Designing a minibinder against a Mesorhizobium cupin protein

The target is a cupin domain-containing protein from Mesorhizobium, or possibly one domain of it: MKVAKDDVDVRLQLPGAVIRQRLGFGSVAGYDQISAEHFSLSKGVDTTPLFKGLDHDCCQCPHWGYVLEGEITTTNAQGRKETVRKDDLFYWPPGHNVRVEEDAAIIMFSPQHEHSHVIDHMVKKTQR

The binding site combines loops with parts of strands and helices. The starting design is a 64-residue minibinder: GVREFRRRLEELAERYKNDPFEFVEQVKRADKKFLRENKDPEVRRQASEALHEIANKFFDELYQ

Structure prediction before any mutation:
Amino acid sequence: MKVAKDDVDVRLQLPGAVIRQRLGFGSVAGYDQISAEHFSLSKGVDTTPLFKGLDHDCCQCPHWGYVLEGEITTTNAQGRKETVRKDDLFYWPPGHNVRVEEDAAIIMFSPQHEHSHVIDHMVKKTQR
Amino acid sequence: GVREFRRRLEELAERYKNDPFEFVEQVKRADKKFLRENKDPEVRRQASEALHEIANKFFDELYQ
Repeated sequence: MKVAKDDVDVRLQLPGAVIRQRLGFGSVAGYDQISAEHFSLSKGVDTTPLFKGLDHDCCQCPHWGYVLEGEITTTNAQGRKETVRKDDLFYWPPGHNVRVEEDAAIIMFSPQHEHSHVIDHMVKKTQR
Repeated sequence: GVREFRRRLEELAERYKNDPFEFVEQVKRADKKFLRENKDPEVRRQASEALHEIANKFFDELYQ
């Protein structure tokens, strides 16, 4: 199956971020549903204030992805950093925050329930 | 310089404290202008850190 970016529902739009998530993007034995995701992110965006209140104040959802444009740095709960750039394939383990170094676009494939929980948390933070 | 860039971003944060979508747009414009005017990699790195510090403070206050 496939879905065009513009057909992927916007789950969250906030200053500097548009987060698109397609639910039900496949499953395999031993896993629940996977979502396919597209994030458009402006330089200066950092998940730290949005992830306060999550376990260790981090996203605990793993992500497998690809960088379409820009540059992004992850920081884990121990403070270790990794930077990904255009045309990198990446795996982000549980326990990360994200800082956008240059205007970026990424696609990700994530455990649906786990990432929906994080996205729901961000929605609640932005509605306060 | 970087000091003036930081002061500009702080002014934007105060001016647009109730309009975070416009804050992001104005920061983007100020950053593009700064990068056009400053090519030294170290100056650019310092400016990027200032930008992230000010943006983080802005959104930490907004989302608390």

The binder's second and third helices face target residues Q13 to G16, S42 to K52, R99, V100 and T126. All structures and binding outcomes here are computed, not measured in a laboratory. Each step edits the best design so far, called the current lead.

1. Q: The edit is A to M at position 55, in the binder's third helix, where alanine only grazes target G44. Is it predicted to weaken or strengthen association with the target? A: Strengthen it, and the variant becomes the current lead. M55 rests against G44, though binder V24 loses contact with target G16. Glycine has no side chain, so the longer methionine probably fills the space above it.

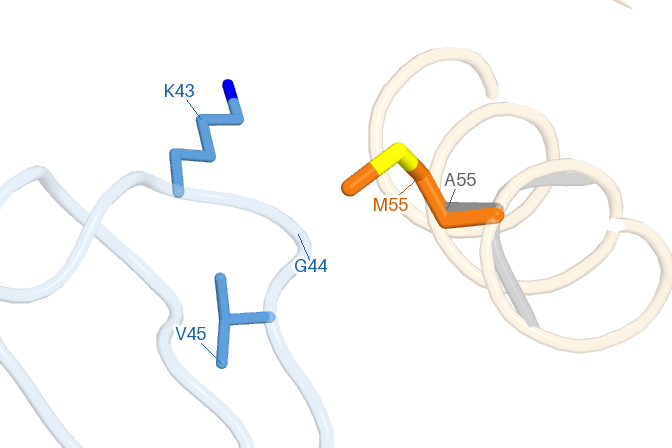
A to M at position 55, with the old side chain gray, the new one orange, and target K43, G44 and V45 blue. Only one of the repeated predictions is pictured each time, with dashes for its possible hydrogen bonds; the text counts only contacts that most of the models share.

2. Q: Binder F21, in the second helix, lies against target Q13, L14 and P15. With F to H at position 21, is predicted binding worse than the current lead's? A: No, they're comparable, and F21 stays. Histidine keeps L14 and P15 but loses Q13, suggesting that another flat ring can do much of the same work.

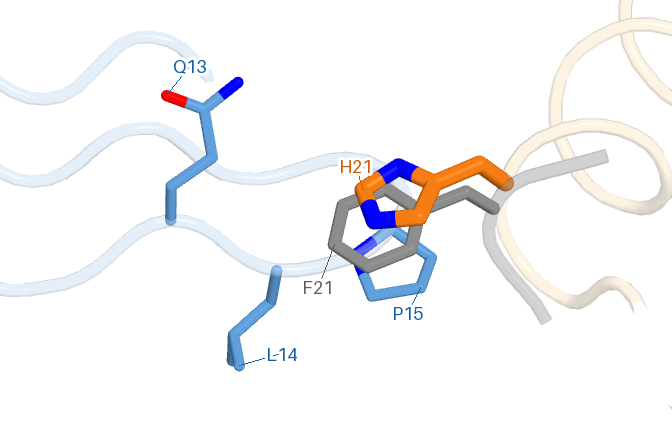
F to H at position 21, beside target Q13, L14 and P15.

3. Q: Binder N56, in the third helix, touches target D46 and hydrogen-bonds to it. Does N to L at position 56 raise predicted binding? A: It does, and the edit is kept. Leucine contacts D46 and target P49, and binder D60 and Y63 also settle against that proline. Covering its nonpolar ring seems to outweigh the lost hydrogen bond.

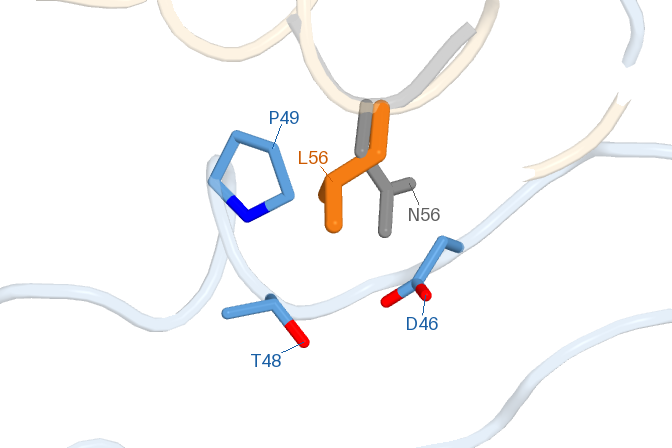
N to L at position 56, near target D46, T48 and P49.

4. Q: Binder F21 still covers target Q13, L14 and P15. Is the target expected to be bound less tightly after F to K at position 21? A: Yes, far less tightly, so F21 remains. Lysine finds no stable contact, and binder D60 comes off target P49. A flexible, charged chain is probably a poor substitute for a ring on this largely nonpolar patch.

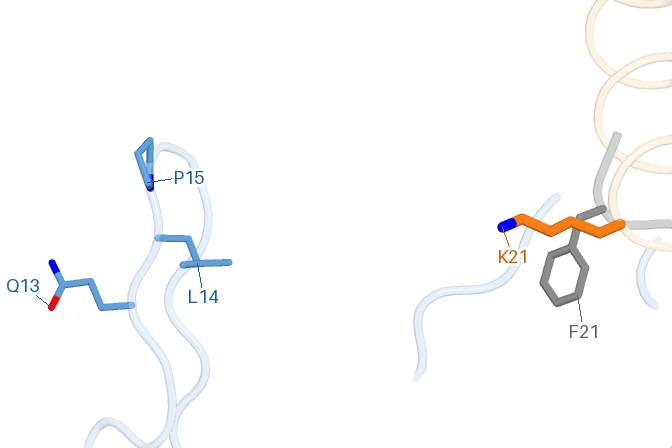
F to K at position 21, with target Q13, L14 and P15.

5. Q: Binder K28, in the second helix, brushes target S42 and D103, while D60, in the third, touches target P49 and forms a salt bridge with target K52. Is modelled complex formation favoured or disfavoured by K to E at position 28 plus D to N at position 60? A: Strongly disfavoured, and both are dropped. No reliable bound arrangement emerges. Glutamate might repel D103, but the two effects cannot be separated.

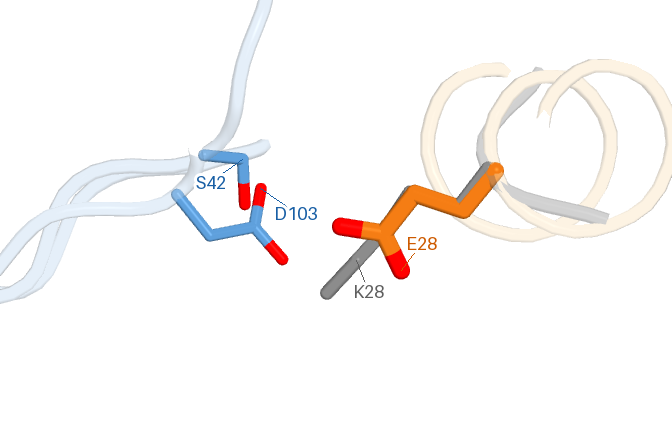
K to E at position 28, overlaid on the earlier design's pose near target S42 and D103.

6. Q: Late in the third helix, binder F59 meets target P15, and binder Y63 meets target P49, L50 and T126. Do F to V at position 59 and Y to Q at position 63 together weaken or strengthen predicted association? A: They weaken it greatly, and neither is kept. The binder's placement becomes uncertain. Removing both rings probably strips away nonpolar packing, though either edit could dominate.

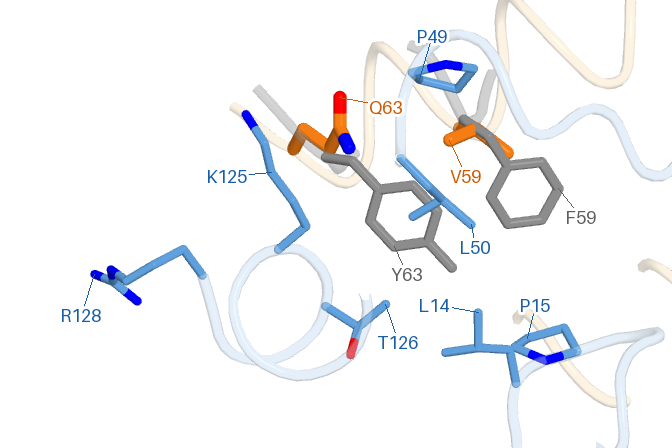
F to V at position 59 and Y to Q at position 63, with target residues including P15, P49, L50 and T126.

7. Q: Binder F21 contacts target Q13, L14 and P15, and binder L56 contacts target D46 and P49. With F to Y at position 21 and L to N at position 56, is computed binding worse than the current lead's? A: Yes, worse, so the lead stands. Tyrosine keeps L14 and P15 and hydrogen-bonds to the Q13 backbone. Asparagine regains its hydrogen bond to D46, but both it and binder Y63 lose P49. Undoing step 3 could explain the decline, leaving tyrosine's own effect unknown.

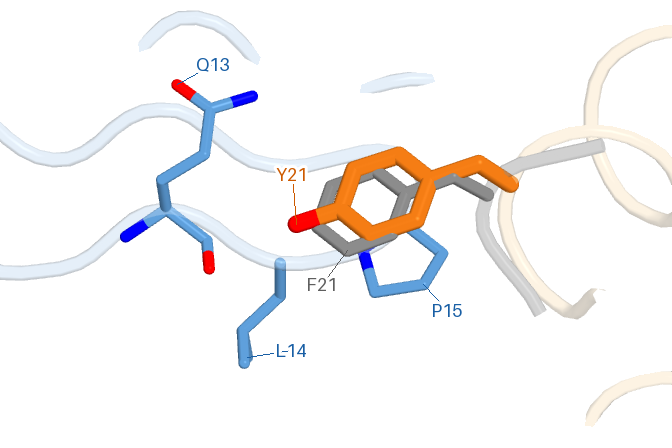
F to Y at position 21, beside target Q13, L14 and P15.

8. Q: The ring of binder F59 sits on target P15. Does F to L at position 59 raise predicted binding? A: It doesn't; it lowers it sharply, and F59 is retained. The variant cannot be placed with confidence. Leucine is also nonpolar, so the ring's reach or shape probably matters.

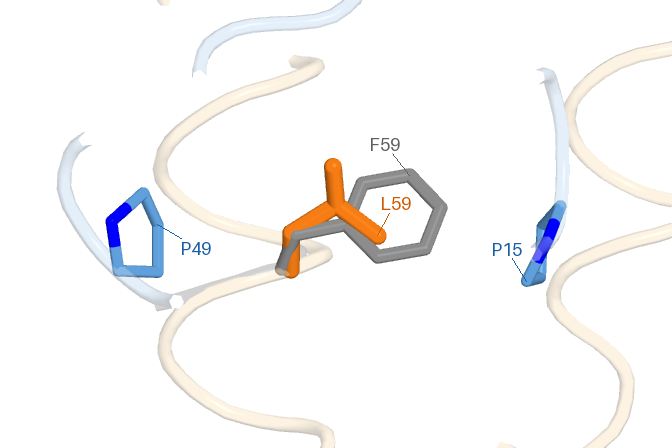
F to L at position 59, overlaid on the earlier design's pose near target P15 and P49.

9. Q: Binder S48, in the third helix, makes only glancing contact with target K43. Is the target expected to be bound less tightly after S to I at position 48? A: Yes, much less tightly, and the edit is discarded. There is no dependable pose to inspect, but a bulky, branched, nonpolar group may fit badly in these charged surroundings.

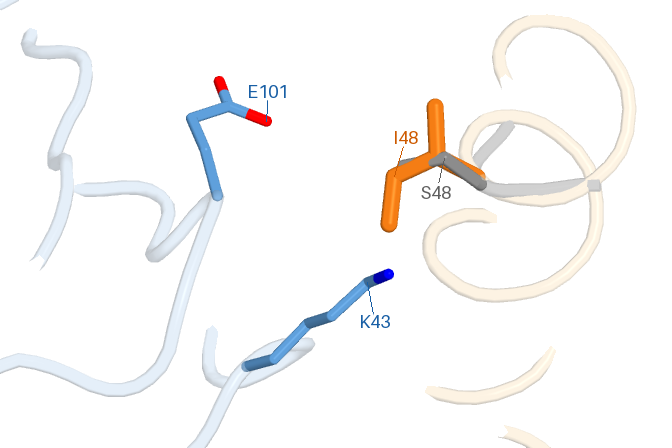
S to I at position 48, overlaid on the earlier design's pose near target K43 and E101.

10. Q: Binder S48 again starts just within reach of target K43. Is modelled complex formation favoured or disfavoured by S to D at position 48? A: Favoured, and D48 joins the current lead. Aspartate forms a salt bridge with K43, an attraction that apparently outweighs the like charge of nearby target E102.

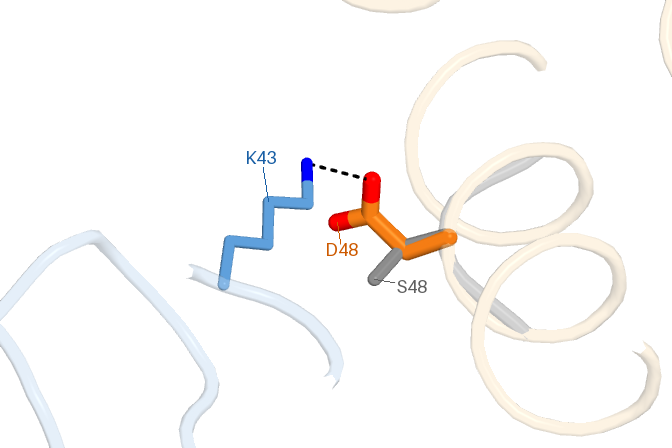
S to D at position 48, beside target K43.

11. Q: Binder M55 covers target G44, while binder D60 touches target P49 and pairs with target K52. Do M to E at position 55 and D to Q at position 60 weaken or strengthen predicted association? A: They weaken it severely, and the lead is unchanged. No trustworthy bound structure results. Burying a charge against G44 may be costly, although this step does not isolate that edit.

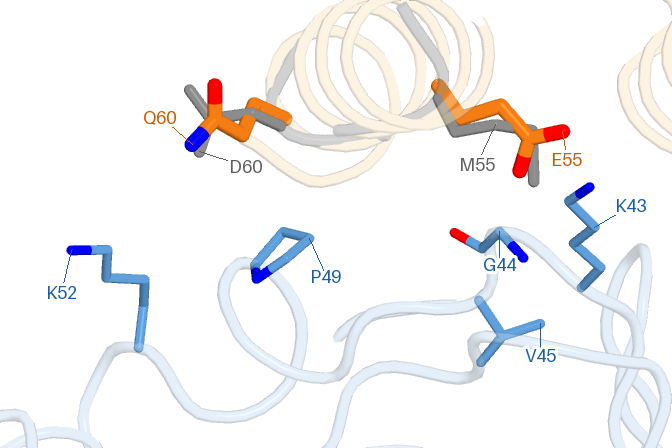
M to E at position 55 and D to Q at position 60, with target K43, G44, V45, P49 and K52.

12. Q: Binder L51, in the third helix, leans on target K43. With L to A at position 51, is predicted binding worse than the current lead's? A: Yes, far worse, so L51 stays. Alanine makes no lasting target contact, and binder D31 stops packing against K43. Binder H52 trades its hydrogen bond to target E101 for bonds to target D46 and R99. Leucine probably supports the lysine's hydrocarbon stem, holding it near its acidic partners.

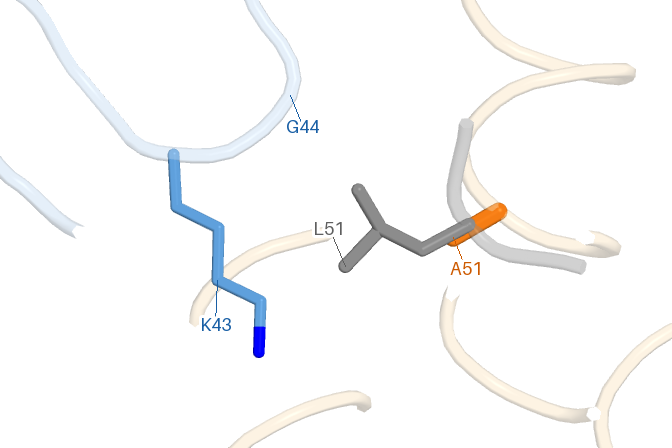
L to A at position 51, near target K43 and G44.

13. Q: Binder K17, in a loop, has no consistent target contact, while binder D60 touches target P49 and forms a salt bridge with target K52. Does K to R at position 17 with D to S at position 60 raise predicted binding? A: It does, and both are carried forward. R17 likewise has no regular partner on the target, and S60 only skims P49. The salt bridge appears dispensable, but the contacts don't explain the gain, and neither edit can take sole credit.

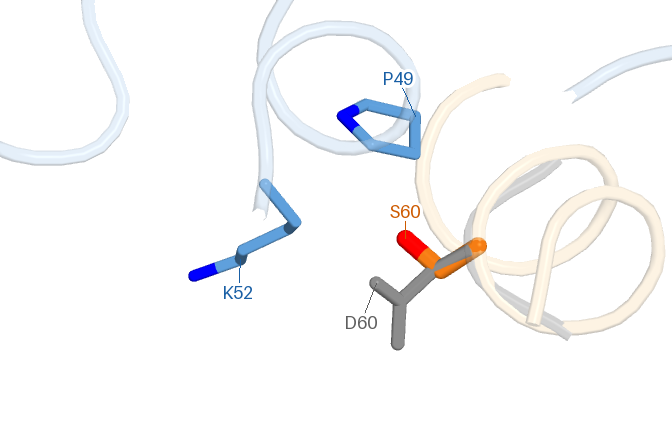
D to S at position 60, near target P49 and K52.

14. Q: Binder D31, in the second helix, lies against target K43 and forms a salt bridge with it. Is the target expected to be bound less tightly after D to N at position 31? A: Yes, less tightly, and D31 is kept. Asparagine still touches K43 but lacks the salt bridge, while binder V24 regains target G16. The two side chains are similar in size, so the missing charge is the likely cause.

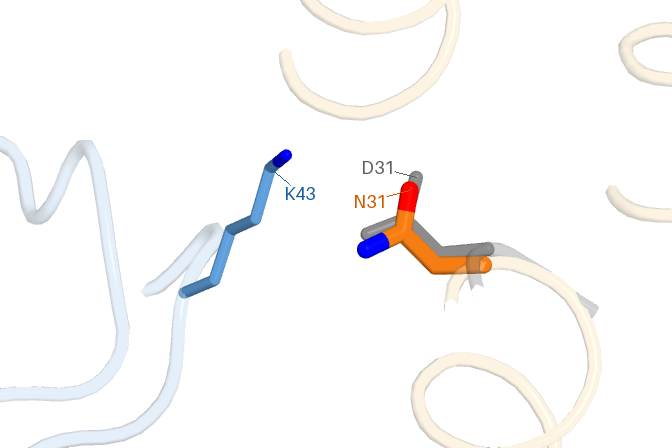
D to N at position 31, beside target K43.

15. Q: Binder M55 rests on target G44. Is modelled complex formation favoured or disfavoured by M to I at position 55? A: Disfavoured, so methionine remains. Isoleucine also reaches G44, but binder D31 loses its packing against target K43. Branching near the backbone may suit this spot less well than methionine's flexible chain.

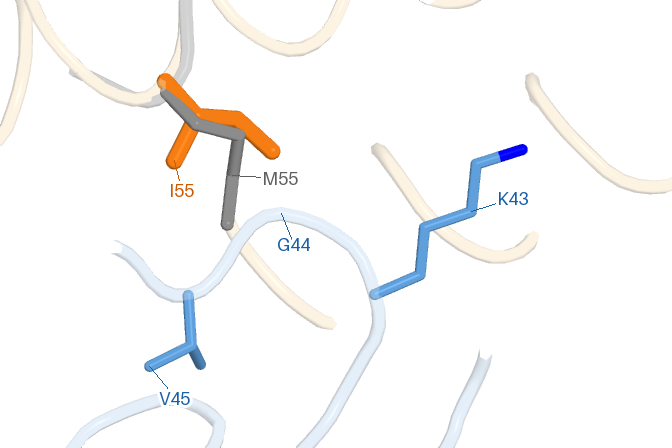
M to I at position 55, with target K43, G44 and V45.

16. Q: Binder L51 contacts target K43, and binder L56 contacts target D46 and P49. Do L to I at position 51 and L to R at position 56 weaken or strengthen predicted association? A: They weaken it greatly, and neither is adopted. I51 only grazes target K43 and G44, R56 forms a salt bridge with D46 but leaves P49, and binder H52 gains packing against target E101. The new charge pair seemingly cannot repay the packing lost at one or both positions.

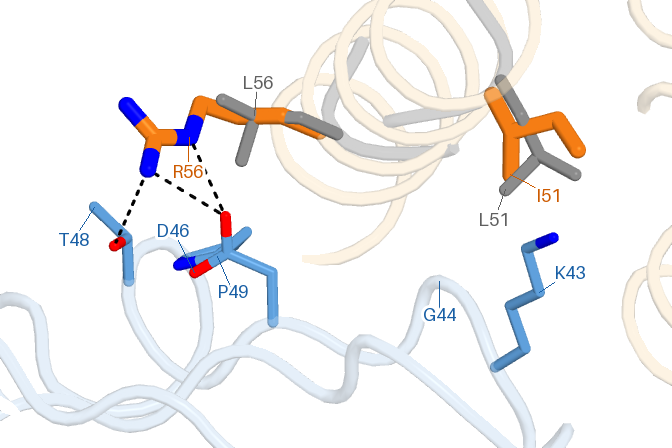
L to I at position 51 and L to R at position 56, with target K43, G44, D46, T48 and P49.

17. Q: Binder F59 lies against target P15. With F to M at position 59, is computed binding worse than the current lead's? A: Yes, worse, and F59 stays. Methionine still contacts P15. Its length may explain why it fares better than leucine did, while a flat ring probably matches the proline better than either.

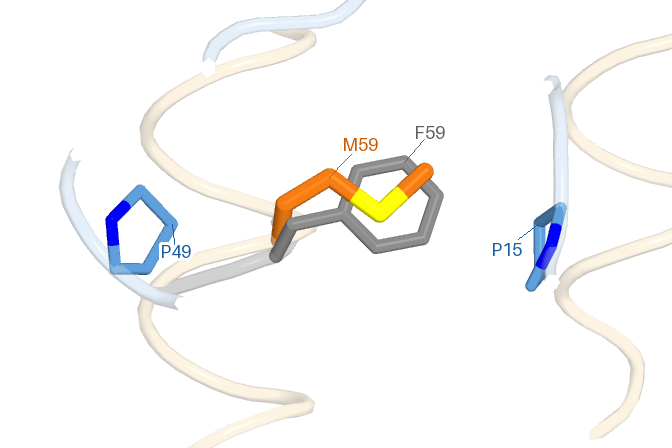
F to M at position 59, near target P15 and P49.

The best design overall comes from step 13 and carries R17, D48, M55, L56 and S60. Its interface is modelled with confidence, and it is predicted to bind far better than the starting design: GVREFRRRLEELAERYRNDPFEFVEQVKRADKKFLRENKDPEVRRQADEALHEIMLKFFSELYQ

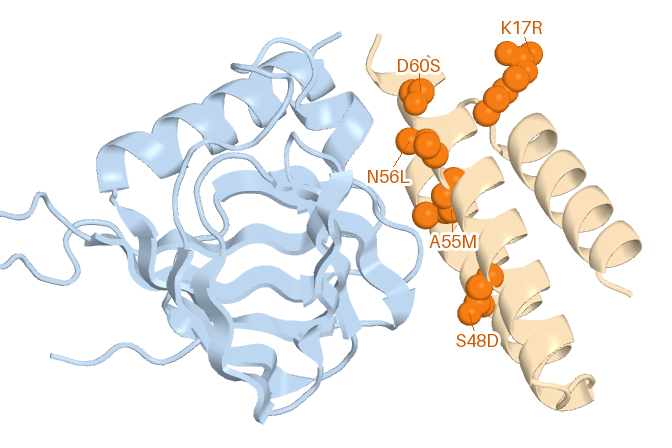
The whole final complex, with the target pale blue, the binder pale orange, and side chains that differ from the start as orange spheres.

The predictions favour nonpolar cover for the target's two prolines at this site. Around target P15, that means phenylalanine at binder position 59 and a ring at 21, where histidine is comparable to phenylalanine. Around target P49, it means leucine at binder position 56, accompanied by binder Y63, which is never edited alone. Over target G44, flexible methionine is preferred at binder position 55.

Target K43 is best served by both charge and packing, with aspartates at binder positions 31 and 48 and leucine at 51. Binder P20 and V24 also touch target P15, and binder E49 and H52 engage target R99, but no step tests them. Binder K28 hydrogen-bonds to target S42 in the final model, with its separate value unknown. Binder position 60 can be serine, at least alongside R17.

In the binder, the predictions argue against lysine at 21, a neutral amide at 31, isoleucine at 48 or 55, alanine at 51, and losing the ring at 59. They also counsel against giving up nonpolar packing merely to add a hydrogen bond or salt bridge.